Antibody edits against an Empedobacter ACT domain protein

The starting design is an antibody Fv modelled against helices and a neighboring strand of the acetolactate synthase small subunit-like ACT domain-containing protein from Empedobacter. All structures and binding effects described here are computed, not measured.

Target, possibly one domain of the protein: METIHLTVENQVGALERIITVFTRNRININHLEVVQQQNNLANVEITYHPTHLTKDKLVLQFYRIIEIKHINSNKL

Starting design: VH: QVQLVQSGAEVKKPGSSVKVSCKASGYTYDINLDHWVRQAPGQGLEWIGVIWLSDGSTAYNQKFKGRATITADKSTSTAYMELSSLRSEDTAVYYCARFSLSEYYFPYPVYVWGQGTLVTVSS VL: QIQLTQSPSSLSASVGDRVTITCSASSSVDSVYWYQQKPGKAPKAWIYKTSNLASGVPSRFSGSGSGTDYTLTISSLQPEDFATYYCQQDEDDIATFGGGTKVEIK

A model of the two together, with the target as the first chain:
Amino acid sequence: METIHLTVENQVGALERIITVFTRNRININHLEVVQQQNNLANVEITYHPTHLTKDKLVLQFYRIIEIKHINSNKL
Amino acid sequence: QVQLVQSGAEVKKPGSSVKVSCKASGYTYDINLDHWVRQAPGQGLEWIGVIWLSDGSTAYNQKFKGRATITADKSTSTAYMELSSLRSEDTAVYYCARFSLSEYYFPYPVYVWGQGTLVTVSS
Amino acid sequence: QIQLTQSPSSLSASVGDRVTITCSASSSVDSVYWYQQKPGKAPKAWIYKTSNLASGVPSRFSGSGSGTDYTLTISSLQPEDFATYYCQQDEDDIATFGGGTKVEIK
């Protein structure tokens, strides 16, 4: 299991764009948690099964989403 | 703070090959891609390909398939682009551009460009 | 691969004018980059992630857009803004560039 933590500006459609990254890469999500923070930000935690897609390439796809302000993809 | 320094200008004959180097100095982030882009005189920017420095995988513009080869040496922080079977229309300035991210923070522009390498192909 | 169409290809405007440059993608992208290039120089990062100004870029520049349609705007053109501006996308780490927009002072 791999876990990614995202700090996301909480705007309509932001979560859909994030989930689309997983769909586009044919990765099933095992756990998804969204926790509201201050200043219209949310922490999004996603757990998924590792694939042949490297962590670096997955992070690069998240970077392009303008609502994402921070990414942490280390194993916890 | 990352600077990219490319190898010097080259004059080549049609049918030959050129290999341009791009050395990074300064600190880089955890995730690095080296893109190669060229610009013919008076023309726009044309993407050649990319290398992911972490695993050495590559992708290329189909226009250059079979002619372009991008490699990297992580120990020296240097990327290379080799273009074979040169033609006069390959005369251009060749740029490397590095896309760099920290997995923890990325508040800044992530594309840093080298100074360019003029490759002239003439008989 | 995704094609980017910039409009206009060139323009002439007076100091103080509002200038708008468009970049249209052949299919949806998450964001674009903008570069400023002056003759004889490498392109400079200007705007990243659609709307964020690179370090040192004057506040008269702005970027916006989503999906297939993106813009770069200069609210009050200055003499130093003479350059060619390129948009770029890098969906799936495959980069493509718009054809460029050359901005000249009238």

Numbering is sequential along each chain. Antibody residues are marked VH or VL, and unmarked residues belong to the target.

VH I31, L33, W52, F99 and L101 cover the target's helical surface formed by D56, K57, V59, L60 and Y63. VH F106 spans from Y63 to the strand residues H70 and I71, while VH E103 sits near the like-charged D56. VL S31 and VL K49 hydrogen-bond to the target backbone, and acidic VL residues form salt bridges with R24 and R64.

1. The first candidate combines VH S57F, VH F106I and VL S31D. The original residues respectively hydrogen-bond to K57, lie against Y63, H70 and I71, and hydrogen-bond to the R64 backbone. Predicted binding is reduced, and the starting design is retained. The candidate cannot be placed reliably on the target. Lost hydrogen bonds or lost aromatic packing could be responsible, but the edits cannot be separated.

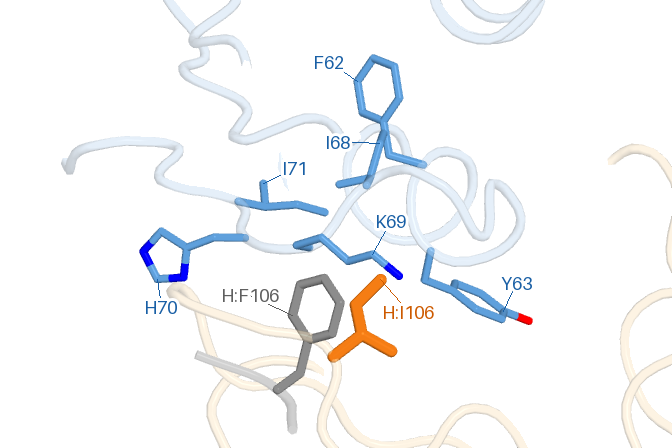
VH F106I is shown near Y63, H70 and I71, with the old side chain gray, the new one orange and target residues blue. Throughout, dashed lines are the polar contacts of just the one model drawn; the text goes by what most predictions agree on, which may be fewer bonds.

2. VH F99V shrinks a CDR-H3 side chain that rests on L60 and Y63. Predicted binding is essentially unchanged, and the edit is not kept. Valine makes no lasting contact, and VH I31 and VH F106 lose some packing, while VH D55 gains contact with T54. The ring appears dispensable.

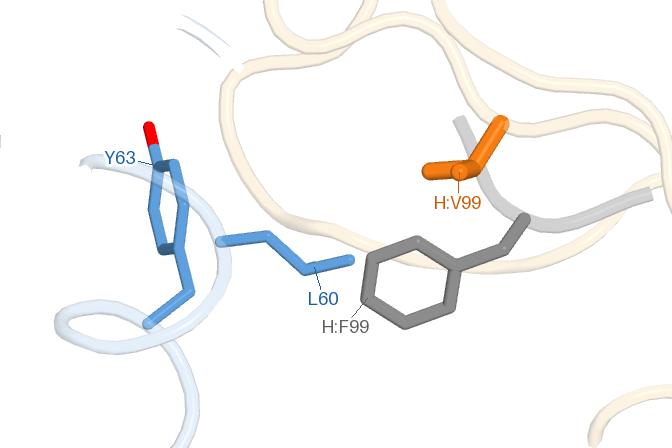
VH F99V is shown with L60 and Y63.

3. This candidate carries VH Y104N, VL D30Y and VL E91D. VH Y104 hydrogen-bonds to N74, both acids form salt bridges with R24, and VL D30 also touches R64 and I65. Predicted binding stays about level, so the starting design stands. VL Y30 hydrogen-bonds to R24 and lies against R17, R64 and I65, but the other new residues only graze the target, and VL S31 loses its hydrogen bond. Broader packing may offset the lost polar contacts.

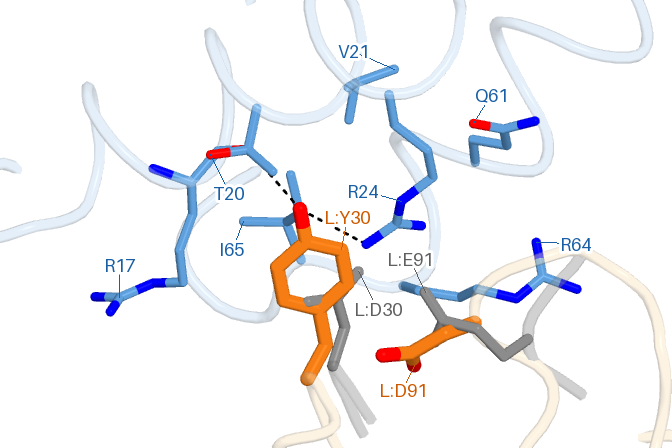
VL D30Y and VL E91D are shown with R17, R24, R64 and I65.

4. VH Y104G removes the CDR-H3 side chain that contacts N74. The edit is computed to be favorable, and this candidate becomes the best design so far. VH G104 forms a backbone-to-backbone hydrogen bond with I71, and VH E103 gains a bond to the S73 backbone, although VH F106 leaves H70. Small, flexible glycine probably lets the loop approach the strand closely enough for the backbones to pair.

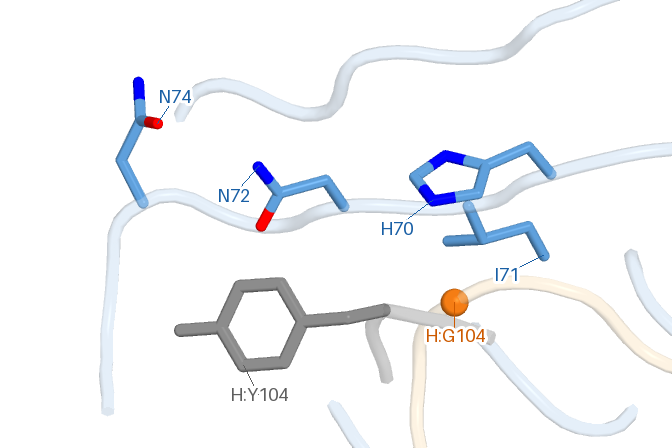
VH Y104G is shown with H70, I71, N72 and N74.

5. VH Y105K, VH P107Y and VH P109H alter CDR-H3 together. The tyrosine only brushes K69 and H70, and neither proline has a persistent contact. The set is predicted to diminish binding and is dropped. VH H109 packs against Y63 and hydrogen-bonds to it through its own backbone, while the other new residues stay unengaged. The contacts do not explain the decline, though removing both prolines may loosen the loop.

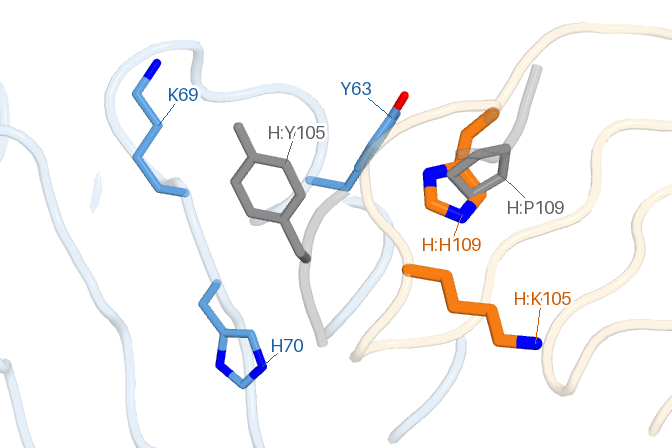
VH P109H and VH Y105K are shown with Y63, K69 and H70.

6. VH P107Y is next made alone, replacing a proline with no regular target partner. Predicted binding is reduced, so the proline stays. Tyrosine finds no partner either, although hydrogen bonds to D56 and H70 appear elsewhere. The cost may lie in loop shape, since the contacts do not account for it.

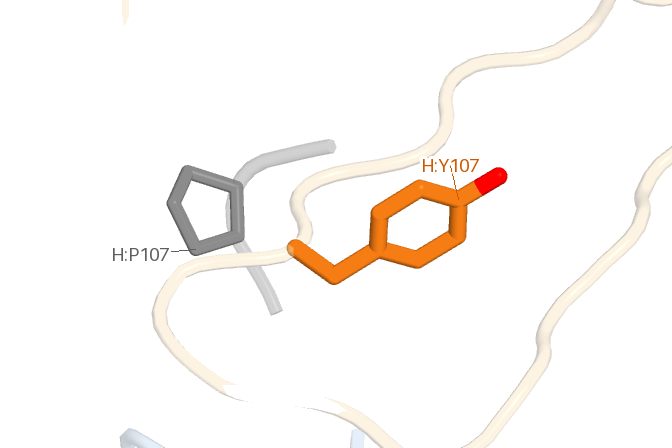
VH P107Y is shown with the old binder laid onto the new pose and no target residue close enough to draw.

7. VH E103Y replaces a glutamate that touches I71 and hydrogen-bonds to S73. Predicted binding is about the same, and the edit is set aside. Tyrosine hydrogen-bonds to D56 and rests on V59 and S73, apparently trading one set of contacts for another of similar worth.

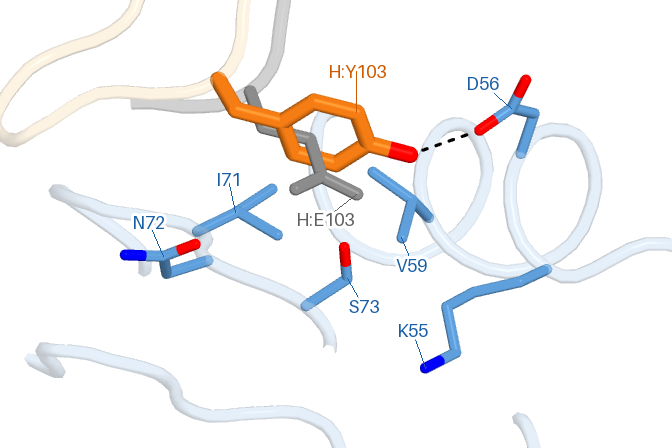
VH E103Y is shown with D56, V59, I71 and S73.

8. This candidate joins VH L33V, VH F99L and VH G104D. The leucine touches L60, the phenylalanine touches L60 and Y63, and the glycine pairs with the I71 backbone. Predicted binding is effectively unchanged, and none is carried forward. VH V33 disengages, VH L99 keeps only L60, and VH D104 skims the strand without the backbone bond. Added packing by VH W52 and a hydrogen bond from VH S54 to D56 may compensate.

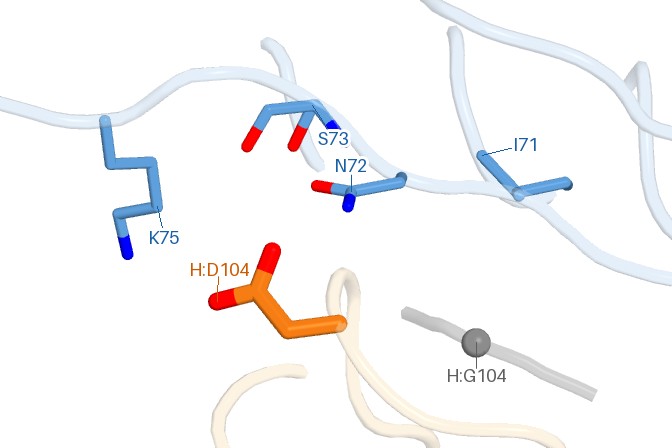
VH G104D is shown with I71, N72 and S73, the old binder laid onto the new pose.

9. VH L33I, VH L101I and VH G104Y change residues that contact L60, Y63 and the I71 backbone, respectively. The combination is computed to be unfavorable and is discarded. VH I33 holds L60, but VH I101 leaves Y63, VH Y104 has no stable contact, and VH F106 loses Y63 and I71. The restored tyrosine plausibly displaces the loop, consistent with candidate 4, though the isoleucines may contribute.

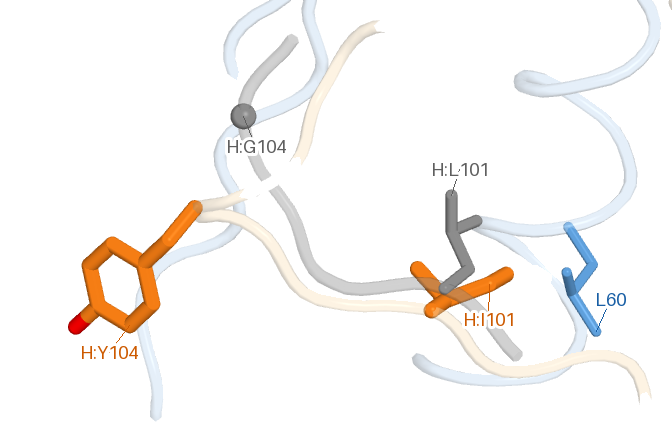
VH G104Y and VH L101I are shown with L60, the old binder laid onto the new pose.

10. VL K49M replaces a CDR-L2 lysine that hydrogen-bonds to the backbone of Y63, I65 and I68 and lies against Y63 and I66. The edit is predicted to diminish binding and is rejected. No dependable binding arrangement emerges. Methionine is similar in size but lacks the charged amino group, which probably anchors the antibody to exposed carbonyls where the target helix ends.

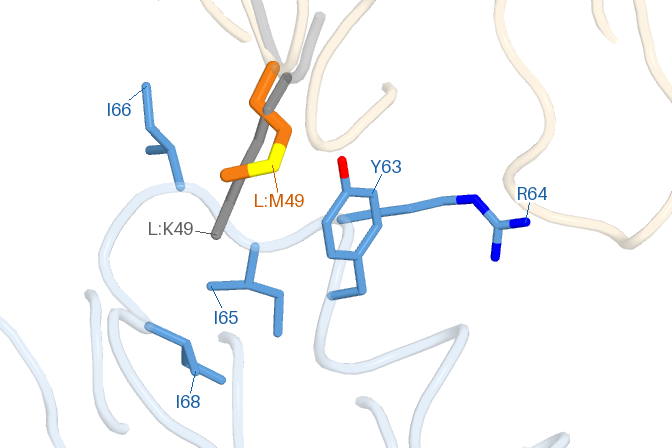
VL K49M is shown with Y63, I65, I66 and I68, the variant laid onto the earlier design's pose.

11. VH L101I, VH P109H and VL N52E are made together. Of the old residues, only VH L101 has a consistent contact, with Y63. Predicted binding is improved, and all three edits enter the best design so far. VH I101 stays on Y63, VH H109 adds packing and a hydrogen bond there, and VL E52 remains unengaged. Elsewhere, VH S54 bonds to D56 and VH P107 reaches I71, while VH F106 leaves Y63. Histidine's polar ring suits a tyrosine partner, but no edit is isolated, and each VH edit has also appeared in an unfavorable set.

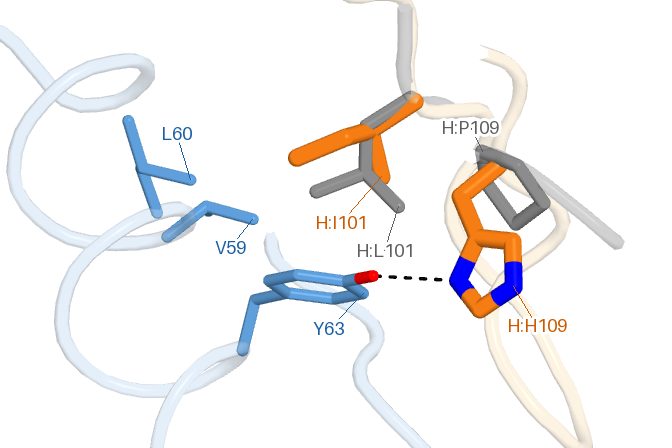
VH L101I and VH P109H are shown with V59, L60 and Y63.

12. VL Y33G removes a CDR-L1 ring that leans on Y63. This is computed to be unfavorable, and the tyrosine is retained. Glycine has no sustained contact and likely leaves a gap in the packing around Y63.

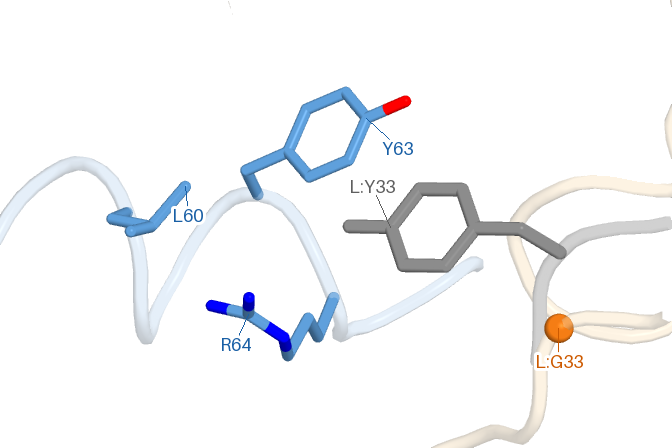
VL Y33G is shown with L60, Y63 and R64.

13. VH P107Y is applied to the best design so far, in which the proline now touches K69 and I71. The edit is predicted to boost binding and is carried forward. Tyrosine itself makes no lasting contact, but neighboring VH F106 shifts from K69 onto V59, F62 and Y63. The benefit therefore seems indirect, seating that ring in a hydrophobic patch. The contrast with candidates 5 and 6 suggests that it depends on the surroundings established in candidate 11.

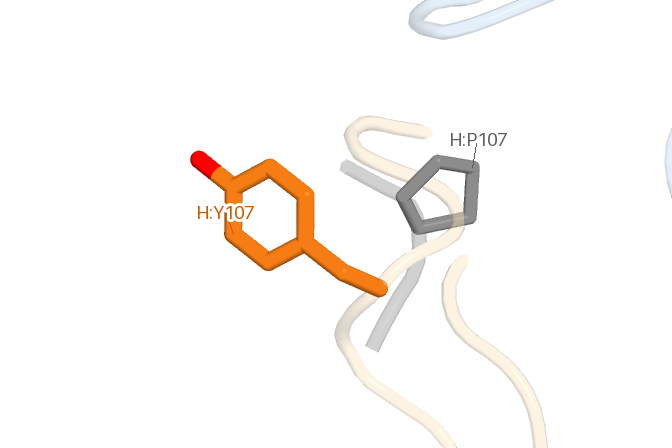
VH P107Y is shown with the old binder overlaid on the new pose and no target residue within drawing range.

14. VH E103V replaces a glutamate that now forms a salt bridge with K55 but lies near the acidic D56. Predicted binding is roughly unchanged, so glutamate stays. Valine rests on I71, VH D55 pairs with K57, and VH F106 loses V59 and F62. Removing the charge eliminates both an attraction and a repulsion, and the gains and losses may cancel.

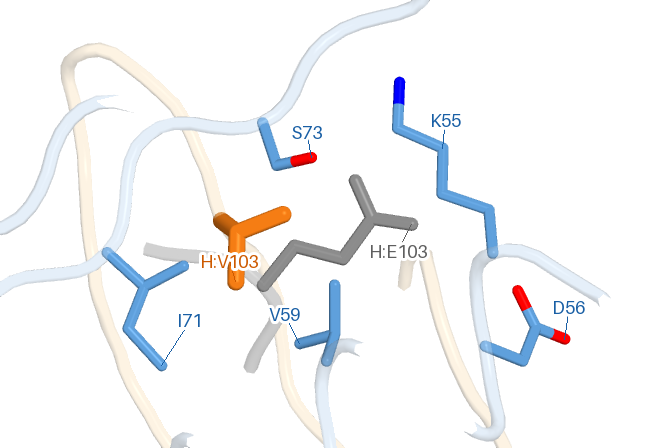
VH E103V is shown with K55, D56 and I71.

15. VH D55Y enlarges a CDR-H2 residue that only grazes T54. Predicted binding is reduced, and the edit is dropped. Tyrosine lies against T54 and D56, but the hydrogen bonds from VH S54 to D56 and VH S57 to K57 disappear. The ring probably disrupts a polar fit worth more than the packing it adds.

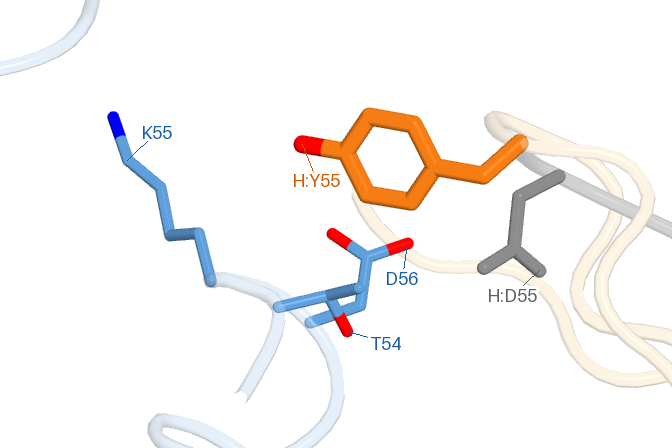
VH D55Y is shown with T54, K55 and D56.

16. This candidate combines VH E103V, VH Y105K and VL S51N. The glutamate pairs with K55 near D56, the tyrosine rests on H70, and the serine has no regular contact. Predicted binding shows no clear change, and the edits are not adopted. VH V103 touches I71 and L76, while the other new residues make only glancing contact. A salt bridge from VH D55 to K57 and added strand contacts may balance the withdrawal of VH F106 from V59, F62 and Y63.

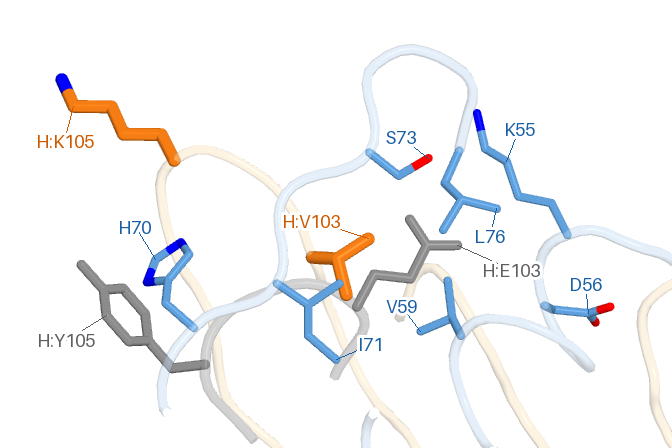
VH E103V and VH Y105K are shown with K55, D56, H70, I71 and L76.

The best design overall is candidate 13, carrying VH L101I, VH Y104G, VH P107Y, VH P109H and VL N52E. Its predicted binding is greatly improved over the start, although the modelled interface is only moderately certain.

Final design: VH: QVQLVQSGAEVKKPGSSVKVSCKASGYTYDINLDHWVRQAPGQGLEWIGVIWLSDGSTAYNQKFKGRATITADKSTSTAYMELSSLRSEDTAVYYCARFSISEGYFYYHVYVWGQGTLVTVSS VL: QIQLTQSPSSLSASVGDRVTITCSASSSVDSVYWYQQKPGKAPKAWIYKTSELASGVPSRFSGSGSGTDYTLTISSLQPEDFATYYCQQDEDDIATFGGGTKVEIK

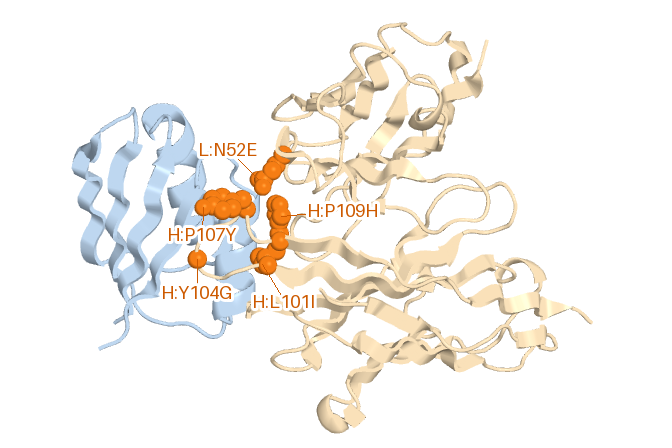
The final complex is shown with the target pale blue, the binder pale orange and side chains that differ from the start as orange spheres.

The predictions favor a binder that surrounds Y63 and the adjoining hydrophobic surface. This means aromatic rings at VL 33 and probably VH 106, supported by an aliphatic residue at VH 101 and histidine at VH 109, whose separate contributions are unresolved. They also favor lysine at VL 49 for the backbone at the helix end, and glycine at VH 104 for pairing with I71. At the polar edges, the model places VH S54 and VH S57 against D56 and K57, and VL S31 and VL D90 against R64.

VH 99 and VH 103 accept varied side chains with little predicted effect, while tyrosine at VH 107 is favored only alongside the other retained edits. The predictions argue against removing the VL K49 amino group or the VL Y33 ring, and against bulky tyrosine at VH 55 or VH 104.